A phenylalanine on a β-strand, surrounded by isoleucines, leucines, serines and two glutamates, marks this site on the ATP synthase F1 epsilon subunit from Chloroflexota. The sequence used may be a single domain of the protein.

Target: MGNSINVNIVSPSGEIFSGEADSVLVPGSLGQMTILPKHAAILSSLNKGTITVNTSDGKNTNFVIDSGFIENINDSLTIIIENLSEEQ

Starting minibinder, 72 residues: MSKREKNERVRKRYKKEAKRYERLVREGKYKPPPPGGPPPDEKDDYVPLSPKDVVEVPIKMARIEAKLDALQ

Co-folded model of the target and the binder:
Amino acid sequence: MGNSINVNIVSPSGEIFSGEADSVLVPGSLGQMTILPKHAAILSSLNKGTITVNTSDGKNTNFVIDSGFIENINDSLTIIIENLSEEQ
Amino acid sequence: MSKREKNERVRKRYKKEAKRYERLVREGKYKPPPPGGPPPDEKDDYVPLSPKDVVEVPIKMARIEAKLDALQ
């Protein structure tokens, strides 16, 4: 029986992602971190980098950010970013 | 849940963990989370915040709040 993380990625201008994931990679303040189901509670800032959301269907969804922070409690992962990075 | 509600929830969690951080530092018992992310599995003396996060999270929260205010 598999577990998943409820992921919400939001910015001041709107919701960027909402869904379940098998894992999430984040550019944490102490280095890249992988958040898995049943991860202990964490509250961390995010460096400039890429958030990768891996879903059970095998898709990887990437979000490039400048700055943000995360909160994970009881498999509920909330990512709050300041802005997505300009890609052009 | 609205963007303001999500930000407020994280602010409340930050305040709770920052108080634990301050108490443990004052008592000489603070232990940073281990390298590679997961906190120690403990009930009393672990705090999920690193010293860098204690400084950076409130700064980022303030920037996000200012952007929320500017959009309205």

Nothing here is measured: the structures are predictions, and every statement about binding is inferred from them.

That phenylalanine is the target's F69. The binder meets it with two helices joined by a long loop. Helix 1 also reaches target P12 and E71, the loop runs along target A40 to L43, and helix 2 stretches from target S29 past S45 to E82 and P12. Each variant is built on the current lead and compared with it, beginning with the starting design.

## Variant 1: D53P

D53P, early in helix 2, is predicted to be severely damaging. The aspartate hydrogen-bonds to target S29 and S45, including the S45 backbone, and rests against S44. With proline, the complex cannot be modelled reliably. Proline has no side-chain group to accept these bonds and may also strain the helix.

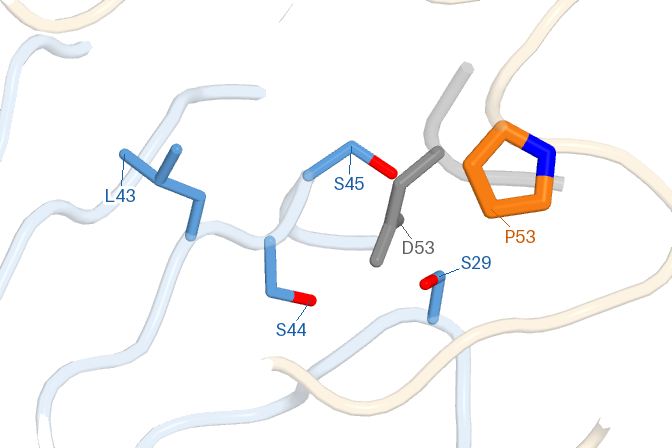
D53P near target S29, L43, S44 and S45, with the old side chain gray, the new one orange and target residues blue. These views use one predicted model apiece and draw its polar contacts as dashes; a bond that most other predictions lack is treated as absent in the text.

## Variant 2: R13A

With R13A in helix 1, predicted affinity falls. The arginine lies against target E71 and I73, whereas the alanine variant has no dependable placement. A methyl group probably cannot span that gap, and it offers no positive charge beside the glutamate.

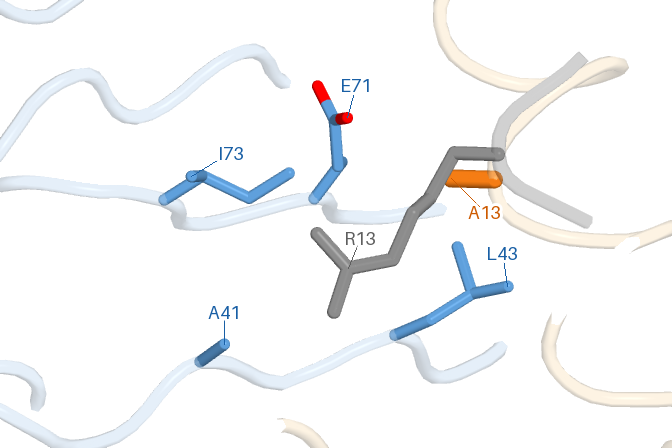
R13A with target A41, L43, E71 and I73.

## Variant 3: V10I

The binder's V10I, in helix 1, is predicted to be tolerated, with no clear gain. Valine already touches target F69, E71 and I80, and isoleucine keeps these while reaching T78. Either branched hydrophobic residue seems to fit, and the current lead keeps valine.

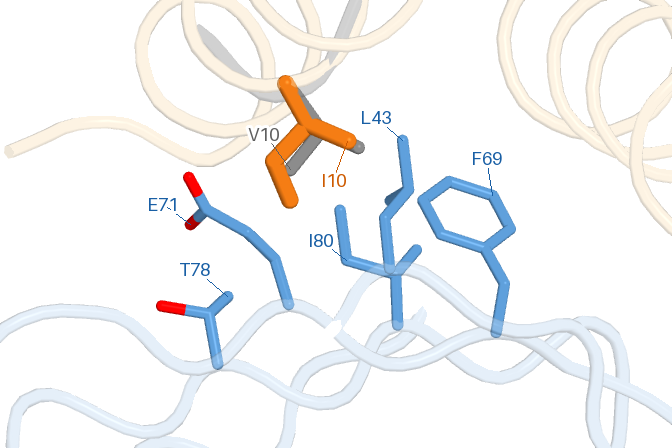
Binder V10I with target L43, F69, E71, T78 and I80.

## Variant 4: D53Y

Predicted binding is greatly reduced by D53Y. Where aspartate bonds to target S29 and S45, tyrosine leaves the binder's position uncertain. Tyrosine can form hydrogen bonds, but its hydroxyl sits at the far end of a large ring. Together with D53P, this suggests that the serines need a short, polar partner.

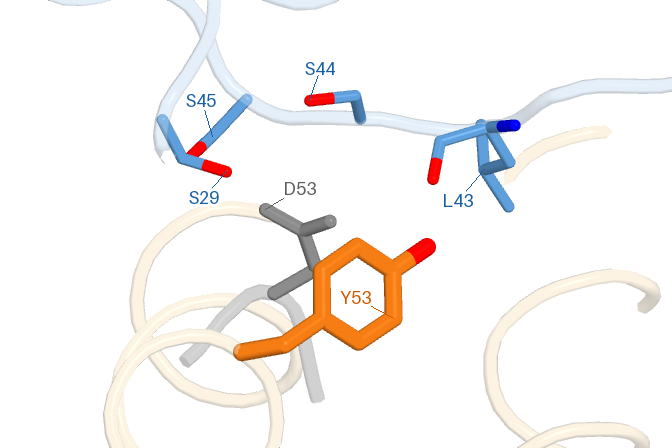
D53Y in an overlay of the two designs, with target S29, L43, S44 and S45.

## Variant 5: D45M

The loop substitution D45M is predicted to boost binding. Aspartate has no consistent partner, while methionine settles against target A41, I42, L43 and I73. A flexible nonpolar chain plausibly suits this greasy patch better than a carboxylate, which is costly to remove from water. Among other adjustments, binder V10 trades target F69 for T78, and binder L49 leaves target L43. This variant becomes the current lead.

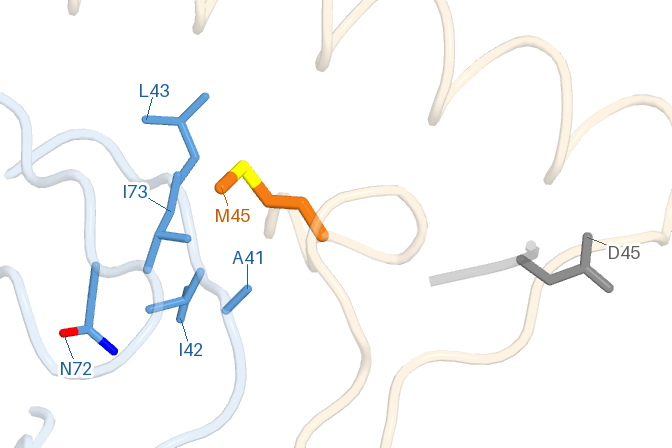
D45M in an overlay of the two designs, with target A41, I42, L43, N72 and I73.

## Variant 6: R63Y

Predicted affinity falls sharply with R63Y in helix 2. The arginine forms a salt bridge with target E82, and no trustworthy complex emerges once it is replaced. A likely explanation is that a rigid, neutral ring gives up the charge pairing and cannot position a polar group to compensate.

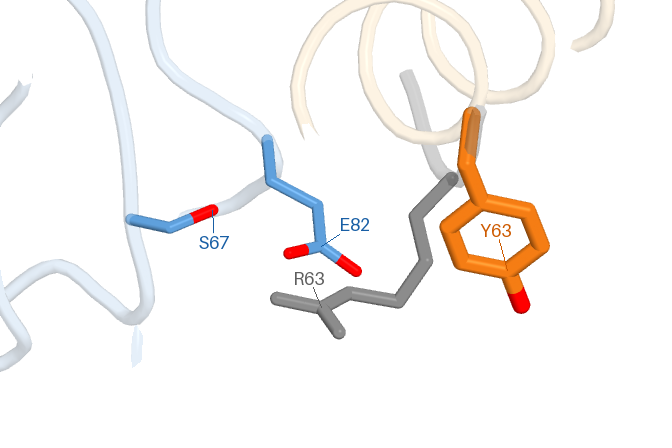
R63Y in an overlay of the two designs, with target S67 and E82.

## Variant 7: K3T

K3T, at the start of helix 1, is predicted to be advantageous. Lysine lies over target P12, S13 and G14. Threonine keeps G14 and otherwise meets the target's V10 and E15, on either side of that turn. The compact side chain may nestle more closely there. K3T is carried forward.

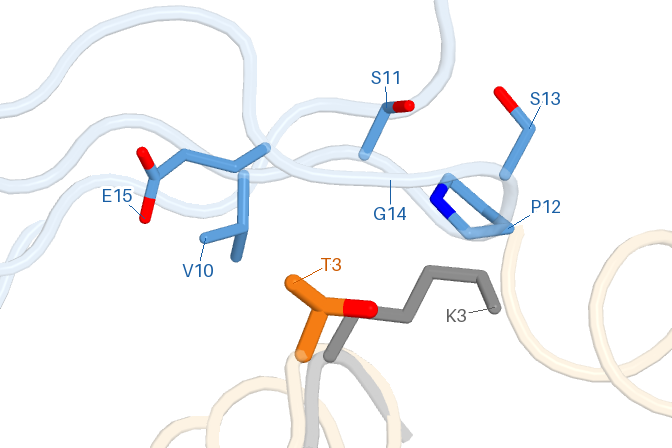
K3T with target V10, S11, P12, S13, G14 and E15.

## Variant 8: L24E

L24E, in helix 1, leaves predicted binding essentially unchanged. Neither residue makes a lasting contact with the target, which probably explains why exchanging a hydrophobic group for a charge matters so little. Leucine stays.

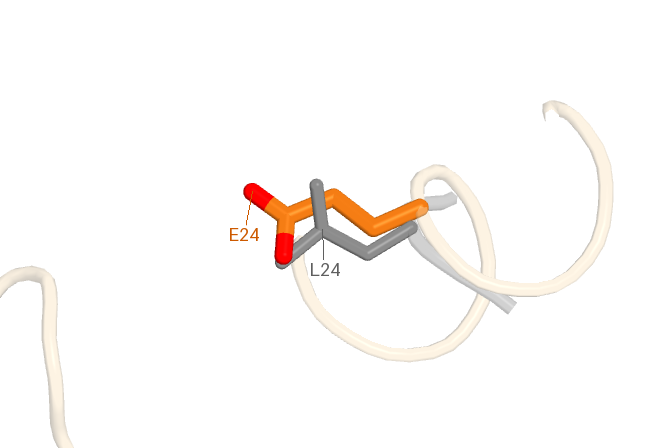
L24E, with no target residue close enough to draw.

## Variant 9: V47F

In the loop, V47F is predicted to be tolerated. Valine only grazes target L43, and phenylalanine makes fuller contact with it. The pairing is chemically reasonable, yet the added contact brings no evident benefit, and the substitution is not kept.

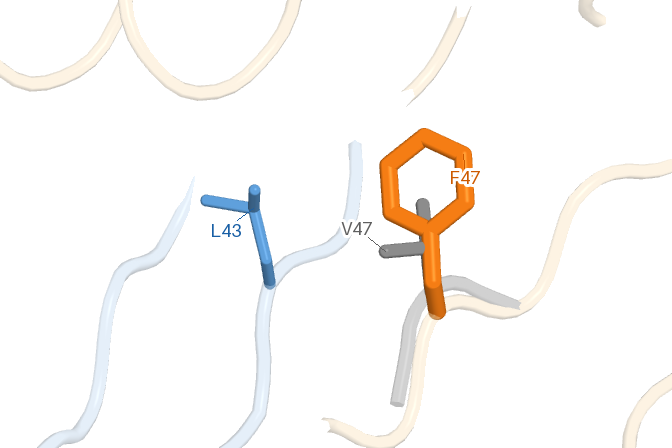
V47F beside target L43.

## Variant 10: Y14F

Y14F, in helix 1, is predicted to diminish binding. Tyrosine touches target L43, S44 and F69, and phenylalanine retains them and adds S45. Binder K6 also gains a hydrogen bond to target N8, and binder I64 meets target I80. These contacts do not explain the decline, although the missing hydroxyl could matter within the binder itself.

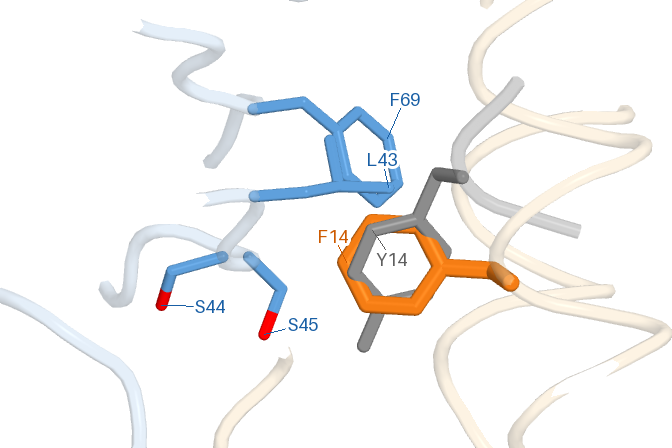
Y14F with target L43, S44, S45 and F69.

## Variant 11: T3Y

With T3Y, predicted binding is reduced. Threonine's contacts with target G14 and E15 give way to a ring lying across the target's V10, S11, P12 and I80, with a hydrogen bond to the I81 backbone. The broader contact does not account for the result. As threonine also outperforms lysine, this position may simply favor a small residue.

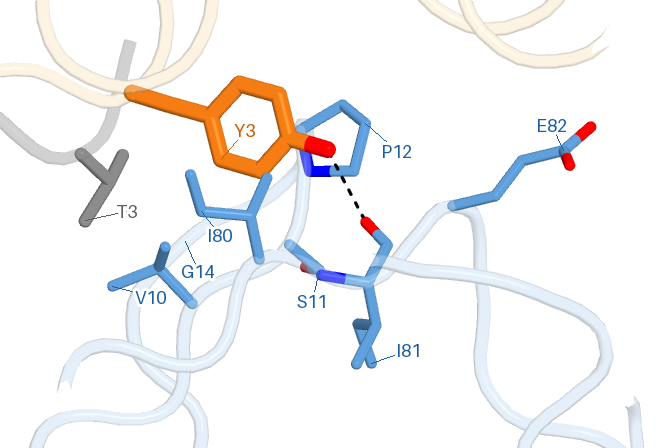
T3Y with target V10, S11, P12, G14, I80, I81 and E82.

## Variant 12: K67T

K67T, late in helix 2, is predicted to be damaging. Lysine leans on target P12, forms a salt bridge with E82 and hydrogen-bonds to N83. Threonine retains only the P12 contact. It apparently lacks both the length and the charge to engage the polar pair.

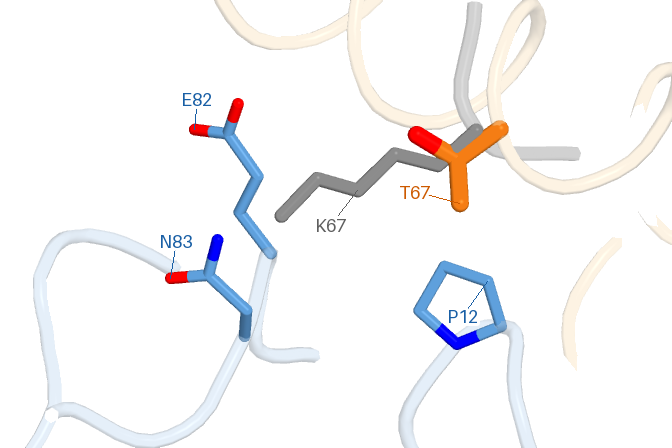
K67T with target P12, E82 and N83.

## Variant 13: R9P

Predicted affinity falls when R9P enters helix 1. The arginine's salt bridge to target E71 is replaced by a glancing contact. Proline also lacks the backbone NH that a helix needs, so distortion may contribute. Contacts do rearrange elsewhere, with binder R13 losing target L43 and binder Y14 losing target F69.

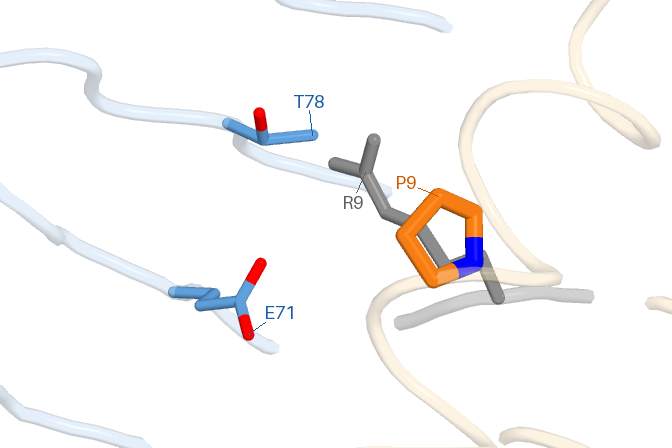
R9P with target E71 and T78.

## Variant 14: Y46R

Predicted affinity rises with the loop substitution Y46R. The tyrosine residue pairs its backbone with target A41 and L43 and rests on I42, whereas arginine merely brushes A41. The binder shifts, and new backbone hydrogen bonds join binder G36 to target L30 and binder V47 to target A41. V47 also meets target I42, while binder M45 loses target A41 and I42. The benefit seems to come from reseating the loop, since arginine itself contacts so little. The current lead now includes Y46R.

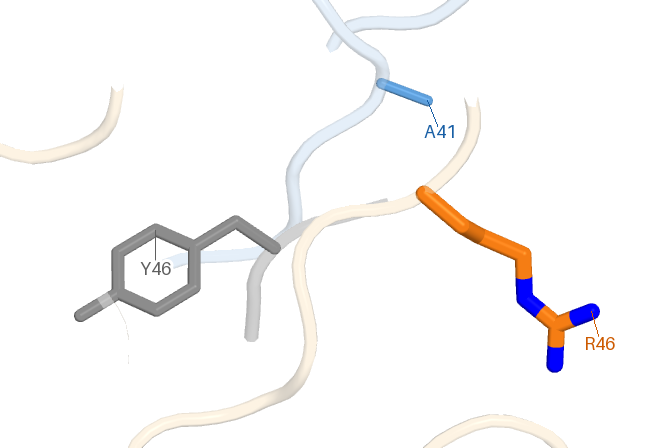
Y46R in an overlay of the two designs, beside target A41.

## Variant 15: T3F and K52T

Together, T3F in helix 1 and K52T in helix 2 are predicted to diminish binding greatly. Binder T3 now hydrogen-bonds to the backbone of target S11. Phenylalanine forfeits that bond while extending onto target P12 and I80. At position 52, threonine loses the lysine's contact with target S29. The result fits a preference for a small residue at position 3, but the two effects cannot be separated.

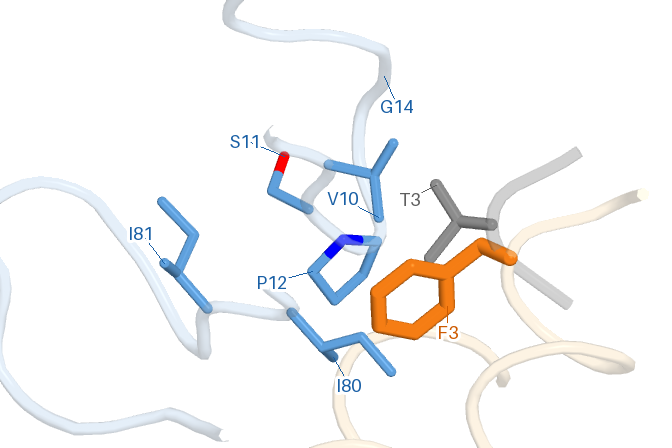
T3F with target V10, S11, P12, G14, I80 and I81.

## Variant 16: E42Q and R63P

Combining E42Q in the loop with R63P in helix 2 is predicted to be highly damaging. In the current lead, binder E42 pairs its backbone with target A40, and binder R63 pairs its charge with target E82. The variant has no reliable binding arrangement. Glutamine could make the same backbone bond, so the helix-breaking proline is the likelier cause, though neither substitution is tested alone.

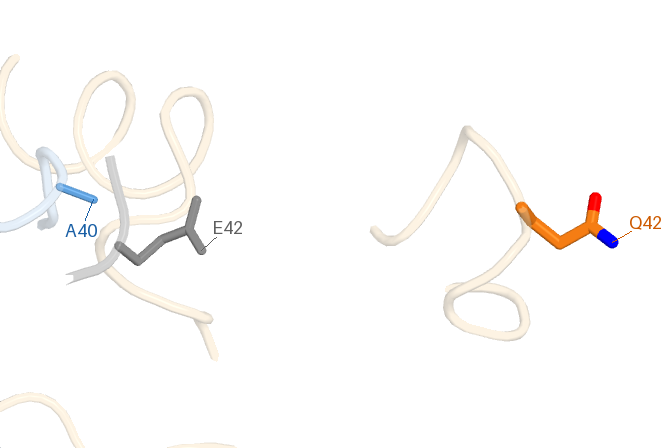
E42Q in an overlay of the two designs, beside target A40.

## Variant 17: G36P and I64F

With G36P in the loop and I64F in helix 2, predicted affinity falls steeply. The glycine makes a backbone bond to target L30, and the isoleucine fits among target F69, I80 and E82. The new complex is too uncertain to assign contacts. Proline may forbid the loop's shape, phenylalanine may crowd a filled space, or both.

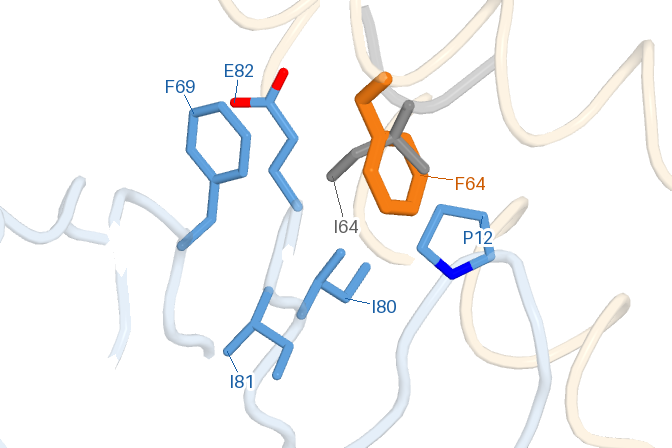
I64F with target P12, F69, I80, I81 and E82.

## Variant 18: V57L and R63N

With V57L and R63N, both in helix 2, predicted binding is improved. Valine touches only target S45, while the longer leucine also reaches the hydrophobic L43 and F69. Asparagine replaces the salt bridge to target E82 with a hydrogen bond, and binder K60 loses its packing against target G68. Better nonpolar coverage with a polar link preserved is a plausible reason, but the credit belongs to the pair. Both enter the current lead.

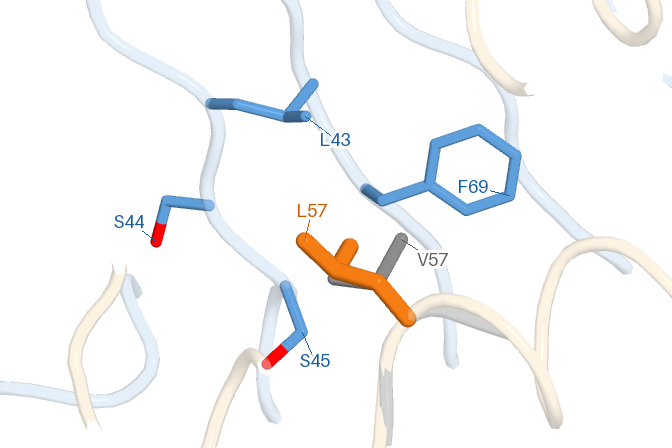
V57L with target L43, S44, S45 and F69.

## Variant 19: V10I

On this updated background, binder V10I leaves predicted binding about the same. Valine contacts target F69 and E71, and isoleucine adds T78 and I80. As before, the extra carbon appears to fit without helping, so valine remains.

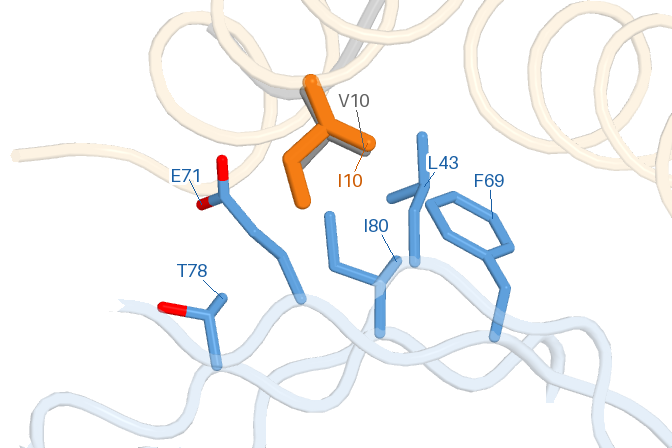
Binder V10I with target L43, F69, E71, T78 and I80.

## What the predictions favor

The best design overall is variant 18, carrying K3T, D45M, Y46R, V57L and R63N. Its predicted binding is greatly improved over the start, and its interface is modelled with confidence.

Final design: MSTREKNERVRKRYKKEAKRYERLVREGKYKPPPPGGPPPDEKDMRVPLSPKDVVELPIKMANIEAKLDALQ

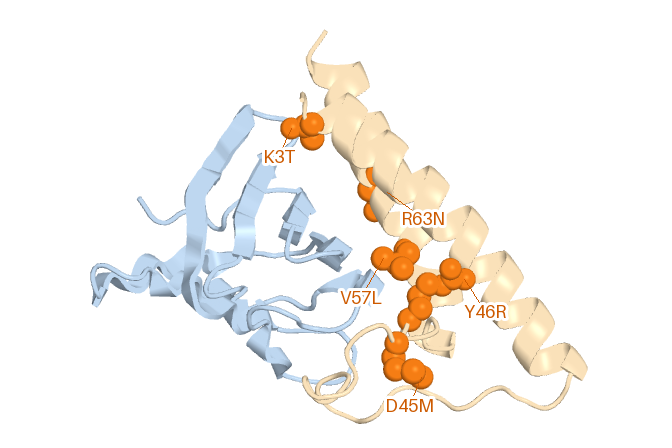
The whole final complex, with the target pale blue, the binder pale orange and side chains that differ from the start as orange spheres.

The predictions favor an aliphatic center with well-fitted polar edges. Binder V10, L57, M61 and I64 surround target F69, while binder L68 and L71 cover target P12. At one edge, binder D53 supplies a short acceptor for target S29 and S45, and binder K60 bonds to the nearby target backbone. The target's glutamates are best met by long basic residues at binder positions 9, 13 and 67. Position 63 accommodates arginine or, alongside L57, asparagine as a partner for target E82.

Binder position 3 favors compact threonine. The loop does best with backbone bonds from G36 and V47 to target L30 and A41. Methionine at binder position 45 and arginine at 46 are each favored when introduced, although neither is a steady contact in the final model.

The predictions argue against proline in the contacting helices, aromatic rings at binder positions 3, 53 and 63, shortening R13 or K67, and removing the hydroxyl of Y14. The combination of G36P and I64F is also strongly disfavored. Extra bulk at binder positions 10 and 47 is tolerated, but touching more of this target does not by itself raise predicted affinity.